Engineer: The target is putative fibrinogen C domain-containing protein 1 from Stichopus japonicus, possibly just one domain of it: MDFENVAGETYYVTYDEFRISDEWGDYFISSLGTFERSDETIPEWCSANEIFSNETCERTCEDPDTCISATSRTKSELCVCVGDYMRQQEQCIPLNQCNCYVADKGGVLMVGDFYVNSRCTRKSTCRNNQIIRASYQCNVHATCAERNGVRKCYCNQNYQGDGETCIHNCFVADIGSVLGEGHFYINSRCTRKSTCRNNRLVDETYQCSSHATCAERSGVRKCYCNTNYEGDGVTCTREVVPKDCHELYVSGTRSDGVYTIYPDGWQNGVQVYCEMESNGGGWTVFQRRSSASVDFYRGWSDYKNGFGNKNQDHWLGNKYIHSMTNQKTYKLRIDLRDSGSSSYYAVYSTFSINNEADKYRLSVGSHSGNTGE

The starting minibinder is: MSEWEKELKHIEEVAPFLLLILVMLYESIYGKKVKNDKQALEALKKIMKDFDITLYFEKVEEEN

The two are predicted to dock like this:
Amino acid sequence: MDFENVAGETYYVTYDEFRISDEWGDYFISSLGTFERSDETIPEWCSANEIFSNETCERTCEDPDTCISATSRTKSELCVCVGDYMRQQEQCIPLNQCNCYVADKGGVLMVGDFYVNSRCTRKSTCRNNQIIRASYQCNVHATCAERNGVRKCYCNQNYQGDGETCIHNCFVADIGSVLGEGHFYINSRCTRKSTCRNNRLVDETYQCSSHATCAERSGVRKCYCNTNYEGDGVTCTREVVPKDCHELYVSGTRSDGVYTIYPDGWQNGVQVYCEMESNGGGWTVFQRRSSASVDFYRGWSDYKNGFGNKNQDHWLGNKYIHSMTNQKTYKLRIDLRDSGSSSYYAVYSTFSINNEADKYRLSVGSHSGNTGE
Amino acid sequence: MSEWEKELKHIEEVAPFLLLILVMLYESIYGKKVKNDKQALEALKKIMKDFDITLYFEKVEEEN
Repeated sequence: MDFENVAGETYYVTYDEFRISDEWGDYFISSLGTFERSDETIPEWCSANEIFSNETCERTCEDPDTCISATSRTKSELCVCVGDYMRQQEQCIPLNQCNCYVADKGGVLMVGDFYVNSRCTRKSTCRNNQIIRASYQCNVHATCAERNGVRKCYCNQNYQGDGETCIHNCFVADIGSVLGEGHFYINSRCTRKSTCRNNRLVDETYQCSSHATCAERSGVRKCYCNTNYEGDGVTCTREVVPKDCHELYVSGTRSDGVYTIYPDGWQNGVQVYCEMESNGGGWTVFQRRSSASVDFYRGWSDYKNGFGNKNQDHWLGNKYIHSMTNQKTYKLRIDLRDSGSSSYYAVYSTFSINNEADKYRLSVGSHSGNTGE
Repeated sequence: MSEWEKELKHIEEVAPFLLLILVMLYESIYGKKVKNDKQALEALKKIMKDFDITLYFEKVEEEN
């Protein structure tokens, strides 16, 4: 095994096992029989995790296999580390706290520290007074670099982790993928929305309208407005269902053309031409005749159901006219234009026709109009 | 019968309210009174021959 450090001077040393003599397990050694005495009493002061020993074979973190002779030590030096403890500097510490030392050159790998070689393919650590070598590899989203004196794998921009593992900053575990900037994820219960903003997930509460349902449609999970409602699912408002061209006009429609309206009794809708640009707008056309292009020689069924083209000459249909003119109070307008560009109009203050059983009988109010020629 | 007379007679049969409206307009425009069915048919023929006609309705506005 090999490893490198910033200084390049540290060497690996292997210890096959820690050795413990039986003097730690069996007895307390008397200090009285073999120690040189000048005062007739033996001091019995050893620090924590030490015991007095006539035999000075003390293990150290720096040189665990070497014993120190008793004849070269003071009384305090006859205190040795107990059990699995090792001498590091002046303290007895557990083996798992020992640094790893390289003889003769003074190289030290501190416990908890590591060295990574120049290619980031090997990592050396210090554990239990031993240097442990392992293979090392940068994540595909990491780069081998030295920063502030520390060589290791560093996650690339937009990734975070220890360099061996790198995860994109806006990673969403629930779907196993990354959100792009400004994109969002809604959880399965539609109660949380996570947005990627400034390379960070930002969570916010999310809640369906009381008129919406949390669902996934075509792969898109969100709140969806219920039937007859429209909006983004968080806010849902009832759809506008116009009963006539007037309601379309009030809701904002301003162009002439064919529109679908939903008069009473006709829930699937009826297409009508709305006159929006003239005479105050909101007019529902039920008859137009300007040429012989549409044959008005029709039977009862055709007048009941309608005929022609709503954008051109047509009859809307008595069944629709009856429903429409009986759902509200309506006025009738009639425009007449001759080939010489003279025009006339009439307005009747009320207008309705009765049902088919009464042969669609007409009812009109007061006449006005036609002062020009 | 001409095609015009067939059309007007058929409209009288299938849409009598249209007949009534157009006769009233004929009287207003031409200053003539229609006193019988024959005159009514002639009035309709003239109105429908002479004019492009559009009929529409709108909601009566509520009082301000």

Where do they meet?

Analyst: The binder's strand, residues 52 to 59, pairs with target strands around Val285 and Arg333. Its first two helices lie against the target's Tyr297, Trp300, Trp315 and Leu362. Every structure and binding verdict here is a computed prediction, not a measurement.

Engineer: So if I change the binder's valine 14 to alanine, aspartate 50 to proline and phenylalanine 57 to arginine, does binding go down?

Analyst: Yes, predicted binding drops sharply, and no reliable pose emerges. The binder's Val14 originally rests against target Trp300, Asp50 is peripheral, and Phe57 sits among target Phe286, Met324, Tyr330 and Phe351. A charge in that greasy pocket or a proline in the third helix could be responsible.

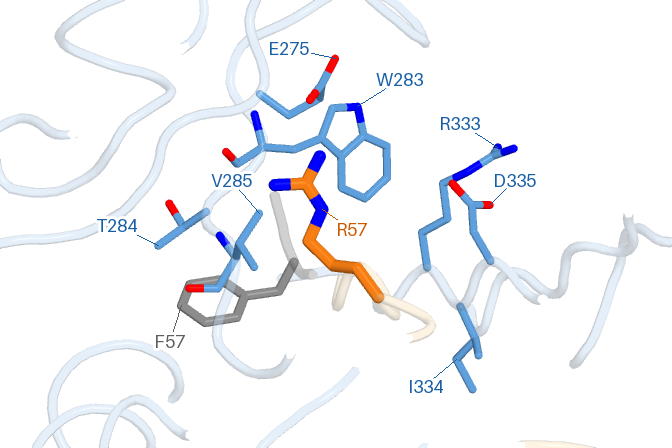
Phenylalanine 57 to arginine, overlaid on the earlier pose near target Trp283, Thr284 and Arg333, with the old side chain gray, the new orange and target residues blue. Each close-up shows one of several predicted models, with close polar atoms joined by dashes; some don't hold up in repeat predictions, and the text doesn't count them.

Engineer: Is isoleucine 53 to arginine with phenylalanine 57 to tyrosine neutral for binding?

Analyst: No, it's predicted to be severely detrimental, again without a dependable pose. The binder's Ile53 makes a backbone hydrogen bond with target Arg289, so arginine might meet repulsion, while tyrosine might bury a hydroxyl in the pocket. Their effects can't be separated.

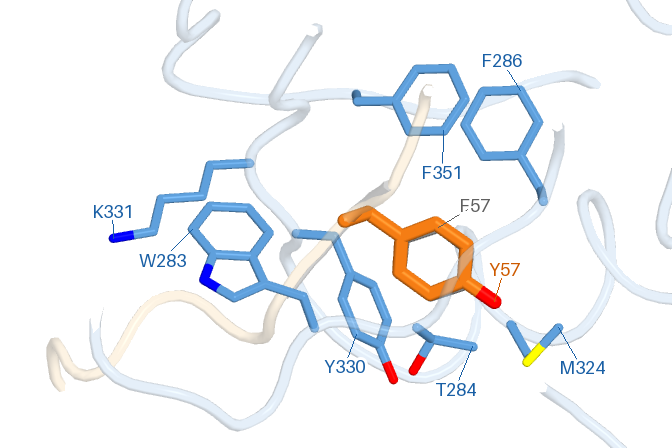
Phenylalanine 57 to tyrosine, with target Phe286, Met324 and Tyr330.

Engineer: After phenylalanine 57 to aspartate alone, does it bind more or less avidly?

Analyst: Far less avidly, the prediction suggests, and its placement is uncertain. This isolates position 57, where the pocket probably needs a large nonpolar group and cannot compensate for a buried carboxylate.

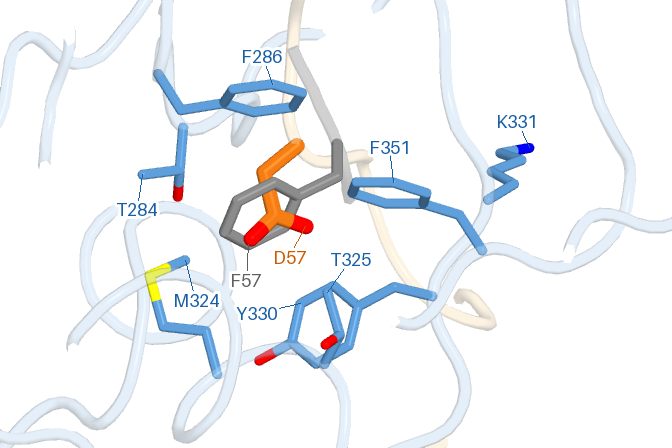
Phenylalanine 57 to aspartate, with target Phe286, Tyr330 and Phe351.

Engineer: Would ordering lysine 6 to valine with isoleucine 21 to tyrosine give me a better binder?

Analyst: No, a worse one is predicted, with no trustworthy pose. The binder's Lys6 has no consistent target contact, while Ile21, in the second helix, leans on target Leu362. Tyrosine may be too bulky there, though neither change is isolated.

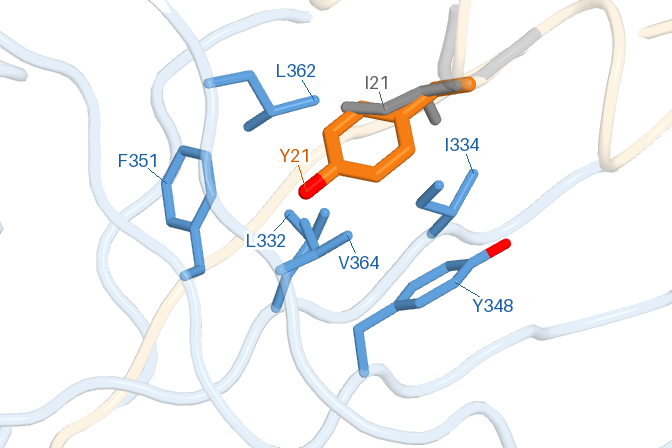
Isoleucine 21 to tyrosine, with target Leu332, Ile334 and Leu362.

Engineer: Is histidine 10 to glutamate something I'd regret ordering?

Analyst: Not really; predicted binding is about the same. In the binder's first helix, histidine touches target Tyr297 and Arg298, hydrogen-bonding to the latter's backbone. Glutamate bonds to Tyr297 instead, plausibly an even trade. The starting design remains the incumbent.

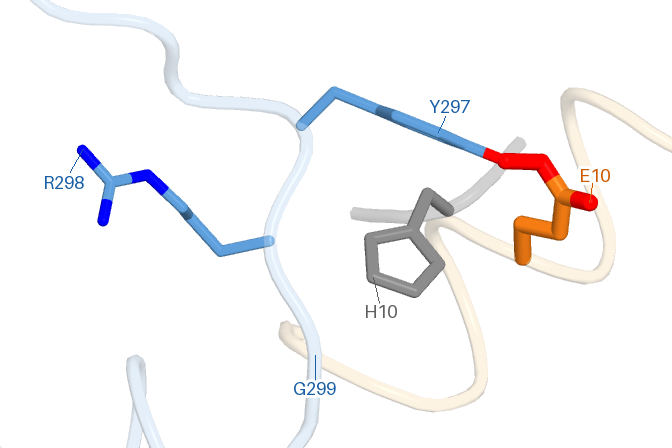
Histidine 10 to glutamate, with target Tyr297 and Arg298.

Engineer: If I introduce leucine 18 to isoleucine and tyrosine 56 to glutamate, does binding go down?

Analyst: Yes, it's predicted to drop. The binder's Leu18 only grazes target Trp315, whereas isoleucine settles against it and Phe286. But Glu56 gives up tyrosine's contact with target Glu275 and hydrogen bond to Asp335, and puts a negative charge beside that aspartate. Repulsion may outweigh the added packing.

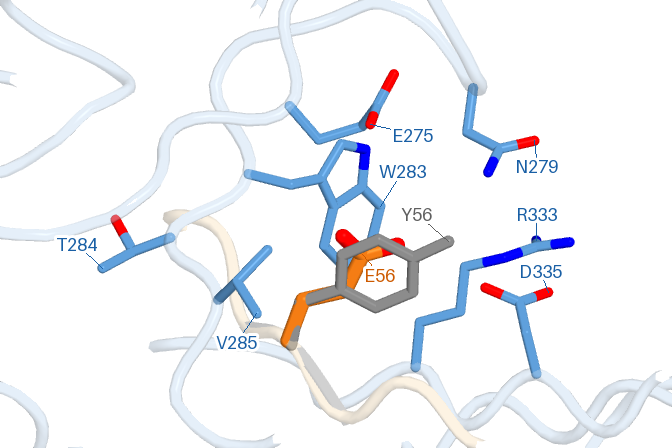
Tyrosine 56 to glutamate, with target Glu275, Arg333 and Asp335.

Engineer: Is tyrosine 56 to lysine a neutral change?

Analyst: No, it's predicted to be beneficial. Lysine still lies along target Trp283 and Val285, and forms salt bridges with Glu275 and Asp335, apparently enough to offset the nearby positive Arg333. Elsewhere, binder Ser28 gains a hydrogen bond to target Thr371. This candidate becomes the incumbent.

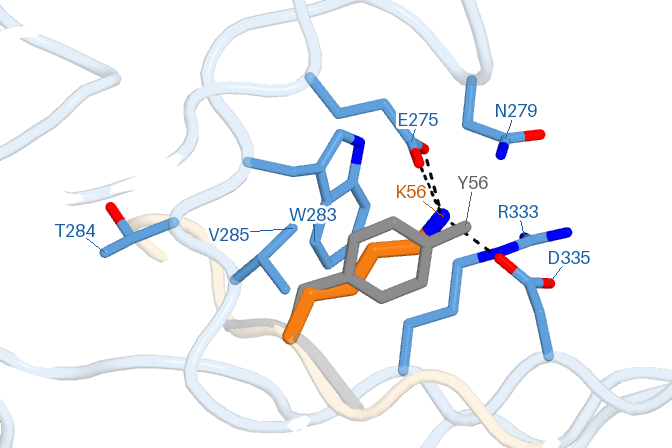
Tyrosine 56 to lysine, with target Glu275, Trp283 and Asp335.

Engineer: After lysine 59 to aspartate, does it bind more or less avidly?

Analyst: Apparently neither; modelled binding looks unchanged. At the end of the binder's strand, lysine touches target His246 and Lys328. Aspartate makes a salt bridge to Lys328 but approaches target Asp244, and binder Ser28 loses its new bond. These effects may cancel, and the incumbent stays.

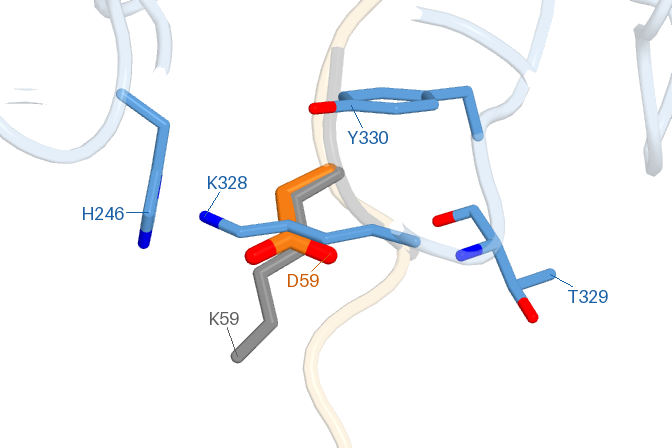
Lysine 59 to aspartate, with target His246 and Lys328.

Engineer: Would ordering valine 14 to asparagine with serine 28 to alanine give me a better binder than I have now?

Analyst: Yes, a better one is predicted. The binder's Asn14 keeps contact with target Gly299 and Trp300, loses Tyr303, and adds a hydrogen bond to the Trp300 backbone. Ala28 surrenders serine's bonds to target Thr371. Asparagine's bond is a plausible explanation, though untested alone. Both changes carry forward.

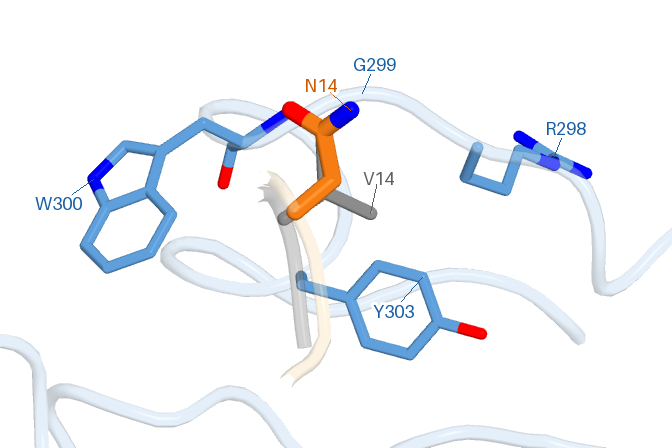
Valine 14 to asparagine, with target Gly299, Trp300 and Tyr303.

Engineer: Would I regret ordering threonine 54 to glutamine?

Analyst: Not really; expected binding is essentially unchanged. Either strand residue touches target Val285 and pairs with the Asp335 backbone. Glutamine adds hydrogen bonds to target Glu275 and Arg288, so the contacts don't explain the lack of gain. The incumbent keeps threonine.

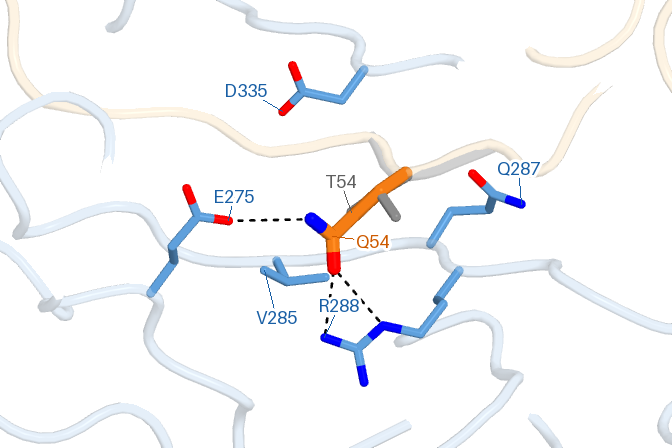
Threonine 54 to glutamine near target Glu275, Val285 and Arg288, with the old binder overlaid on the new pose.

Engineer: If I introduce leucine 18 to methionine, phenylalanine 57 to lysine and glutamate 58 to glutamine, does binding go down?

Analyst: Yes, computed binding drops. The binder's Met18 touches target Tyr303 and Trp315, as the incumbent's leucine does, and Gln58 trades a hydrogen bond with target His246 for one with the Gly281 backbone. Lys57 keeps most of phenylalanine's neighbours, so burying its charge is the likeliest cost. None is kept.

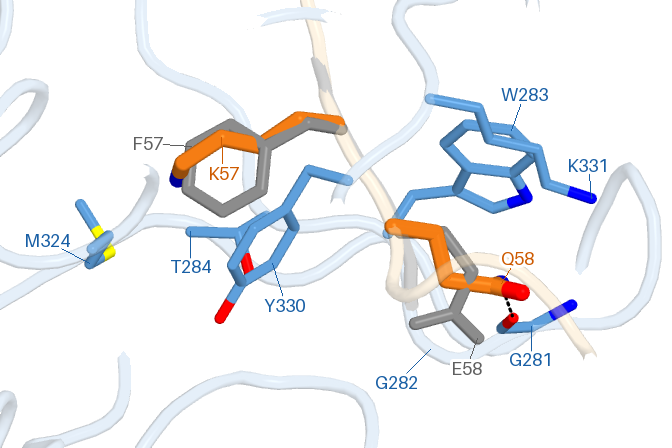
Phenylalanine 57 to lysine and glutamate 58 to glutamine, with target Gly281, Met324 and Tyr330.

Engineer: Is phenylalanine 17 to valine with isoleucine 29 to tyrosine neutral?

Analyst: No, the pair is predicted to help. In the binder's second helix, Val17 keeps target Trp315 and Ile353, exchanging Phe286 and Leu362 for Tyr360. Position 29 moves from target Thr371 to Tyr344. Binder Pro16, Ile21 and Met24 also gain contacts, so the helix may seat more snugly. Both changes join the incumbent.

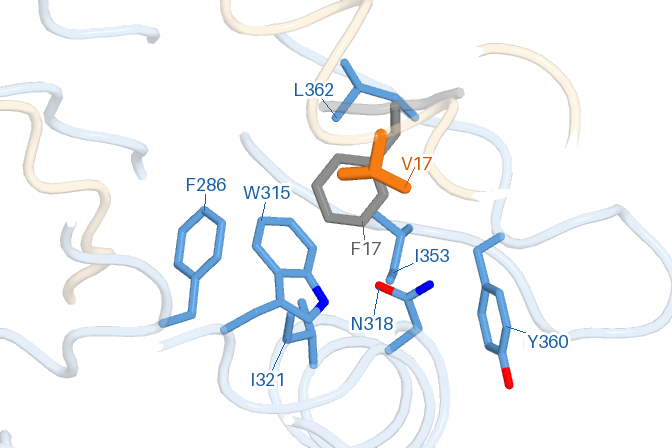
Phenylalanine 17 to valine, with target Trp315, Ile353 and Tyr360.

Engineer: After leucine 18 to phenylalanine, aspartate 50 to leucine and glutamate 58 to glutamine, is binding more or less avid?

Analyst: Neither, going by the prediction. The binder's Phe18 adds target Gln287 and Phe296 to leucine's contacts, position 50 stays at the fringe, and Gln58 again shifts its hydrogen bond from target His246 to Gly281. The extra contacts bring no net benefit, so the incumbent stands.

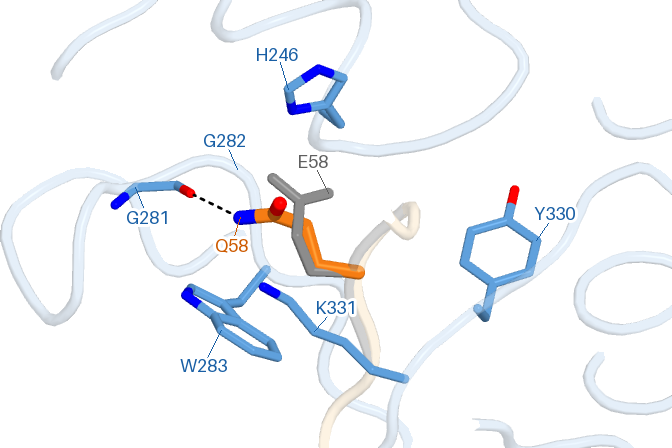
Glutamate 58 to glutamine, with target His246, Gly281 and Lys331.

Engineer: Would ordering leucine 25 to glycine, leucine 44 to tyrosine and aspartate 52 to glutamate give me a better binder?

Analyst: Yes, a better binder is expected, and all three are kept. The binder's Gly25 largely loses leucine's packing against target Ile334 and Leu336. Tyr44 only brushes target Phe296 and Tyr303, where leucine has no steady contact, and Glu52 meets target Ser290 and Arg337 just as aspartate does.

Those contacts don't explain the gain. The helices may resettle, since binder Leu18 now reaches target Gln287 and Phe296, and binder Ile21 reaches target Leu332, although binder Met24 and Phe51 lose some packing.

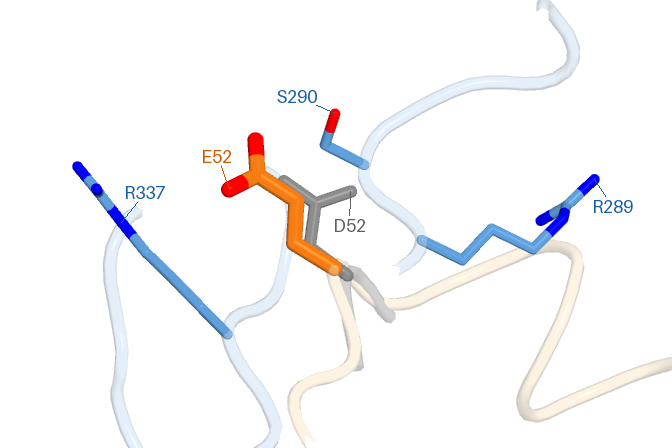
Aspartate 52 to glutamate, with target Arg289, Ser290 and Arg337.

Engineer: Which candidate ranks highest overall?

Analyst: That one, predicted to bind far better than the start, with a confidently modelled interface. It carries Asn14, Val17, Gly25, Ala28, Tyr29, Tyr44, Glu52 and Lys56: MSEWEKELKHIEENAPVLLLILVMGYEAYYGKKVKNDKQALEAYKKIMKDFEITLKFEKVEEEN

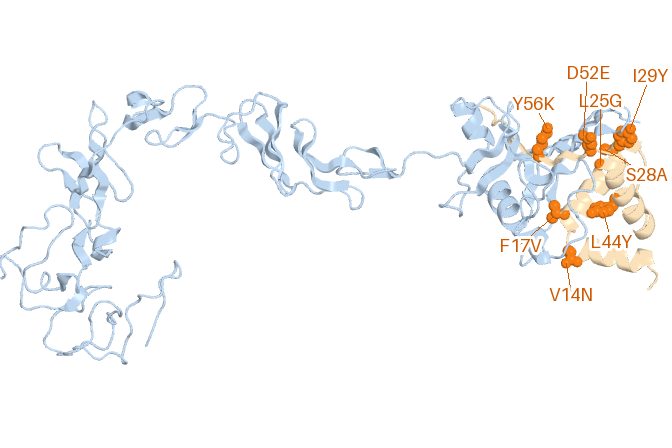
The whole final complex, with the target pale blue, the binder pale orange and side chains differing from the start as orange spheres.

Engineer: What does this target want from a binder?

Analyst: The predictions favor backbone pairing along binder residues 52 to 60, with phenylalanine at 57 filling the hydrophobic pocket and lysine at 56 bridging target Glu275 and Asp335. These two preferences have support from single changes.

In the binder's helices, they favor nonpolar side chains at 17, 18 and 21, facing the target's Trp315 and Leu362 region. The best design also has a hydrogen-bonding asparagine at 14, a compact valine at 17 and tyrosine at 29, though each is supported only in combination.

They argue against a charge at binder position 57 and, less directly, against an acid at 56 or tyrosine at 21 or 57. New polar contacts at 10, 54 and 59 bring no predicted gain.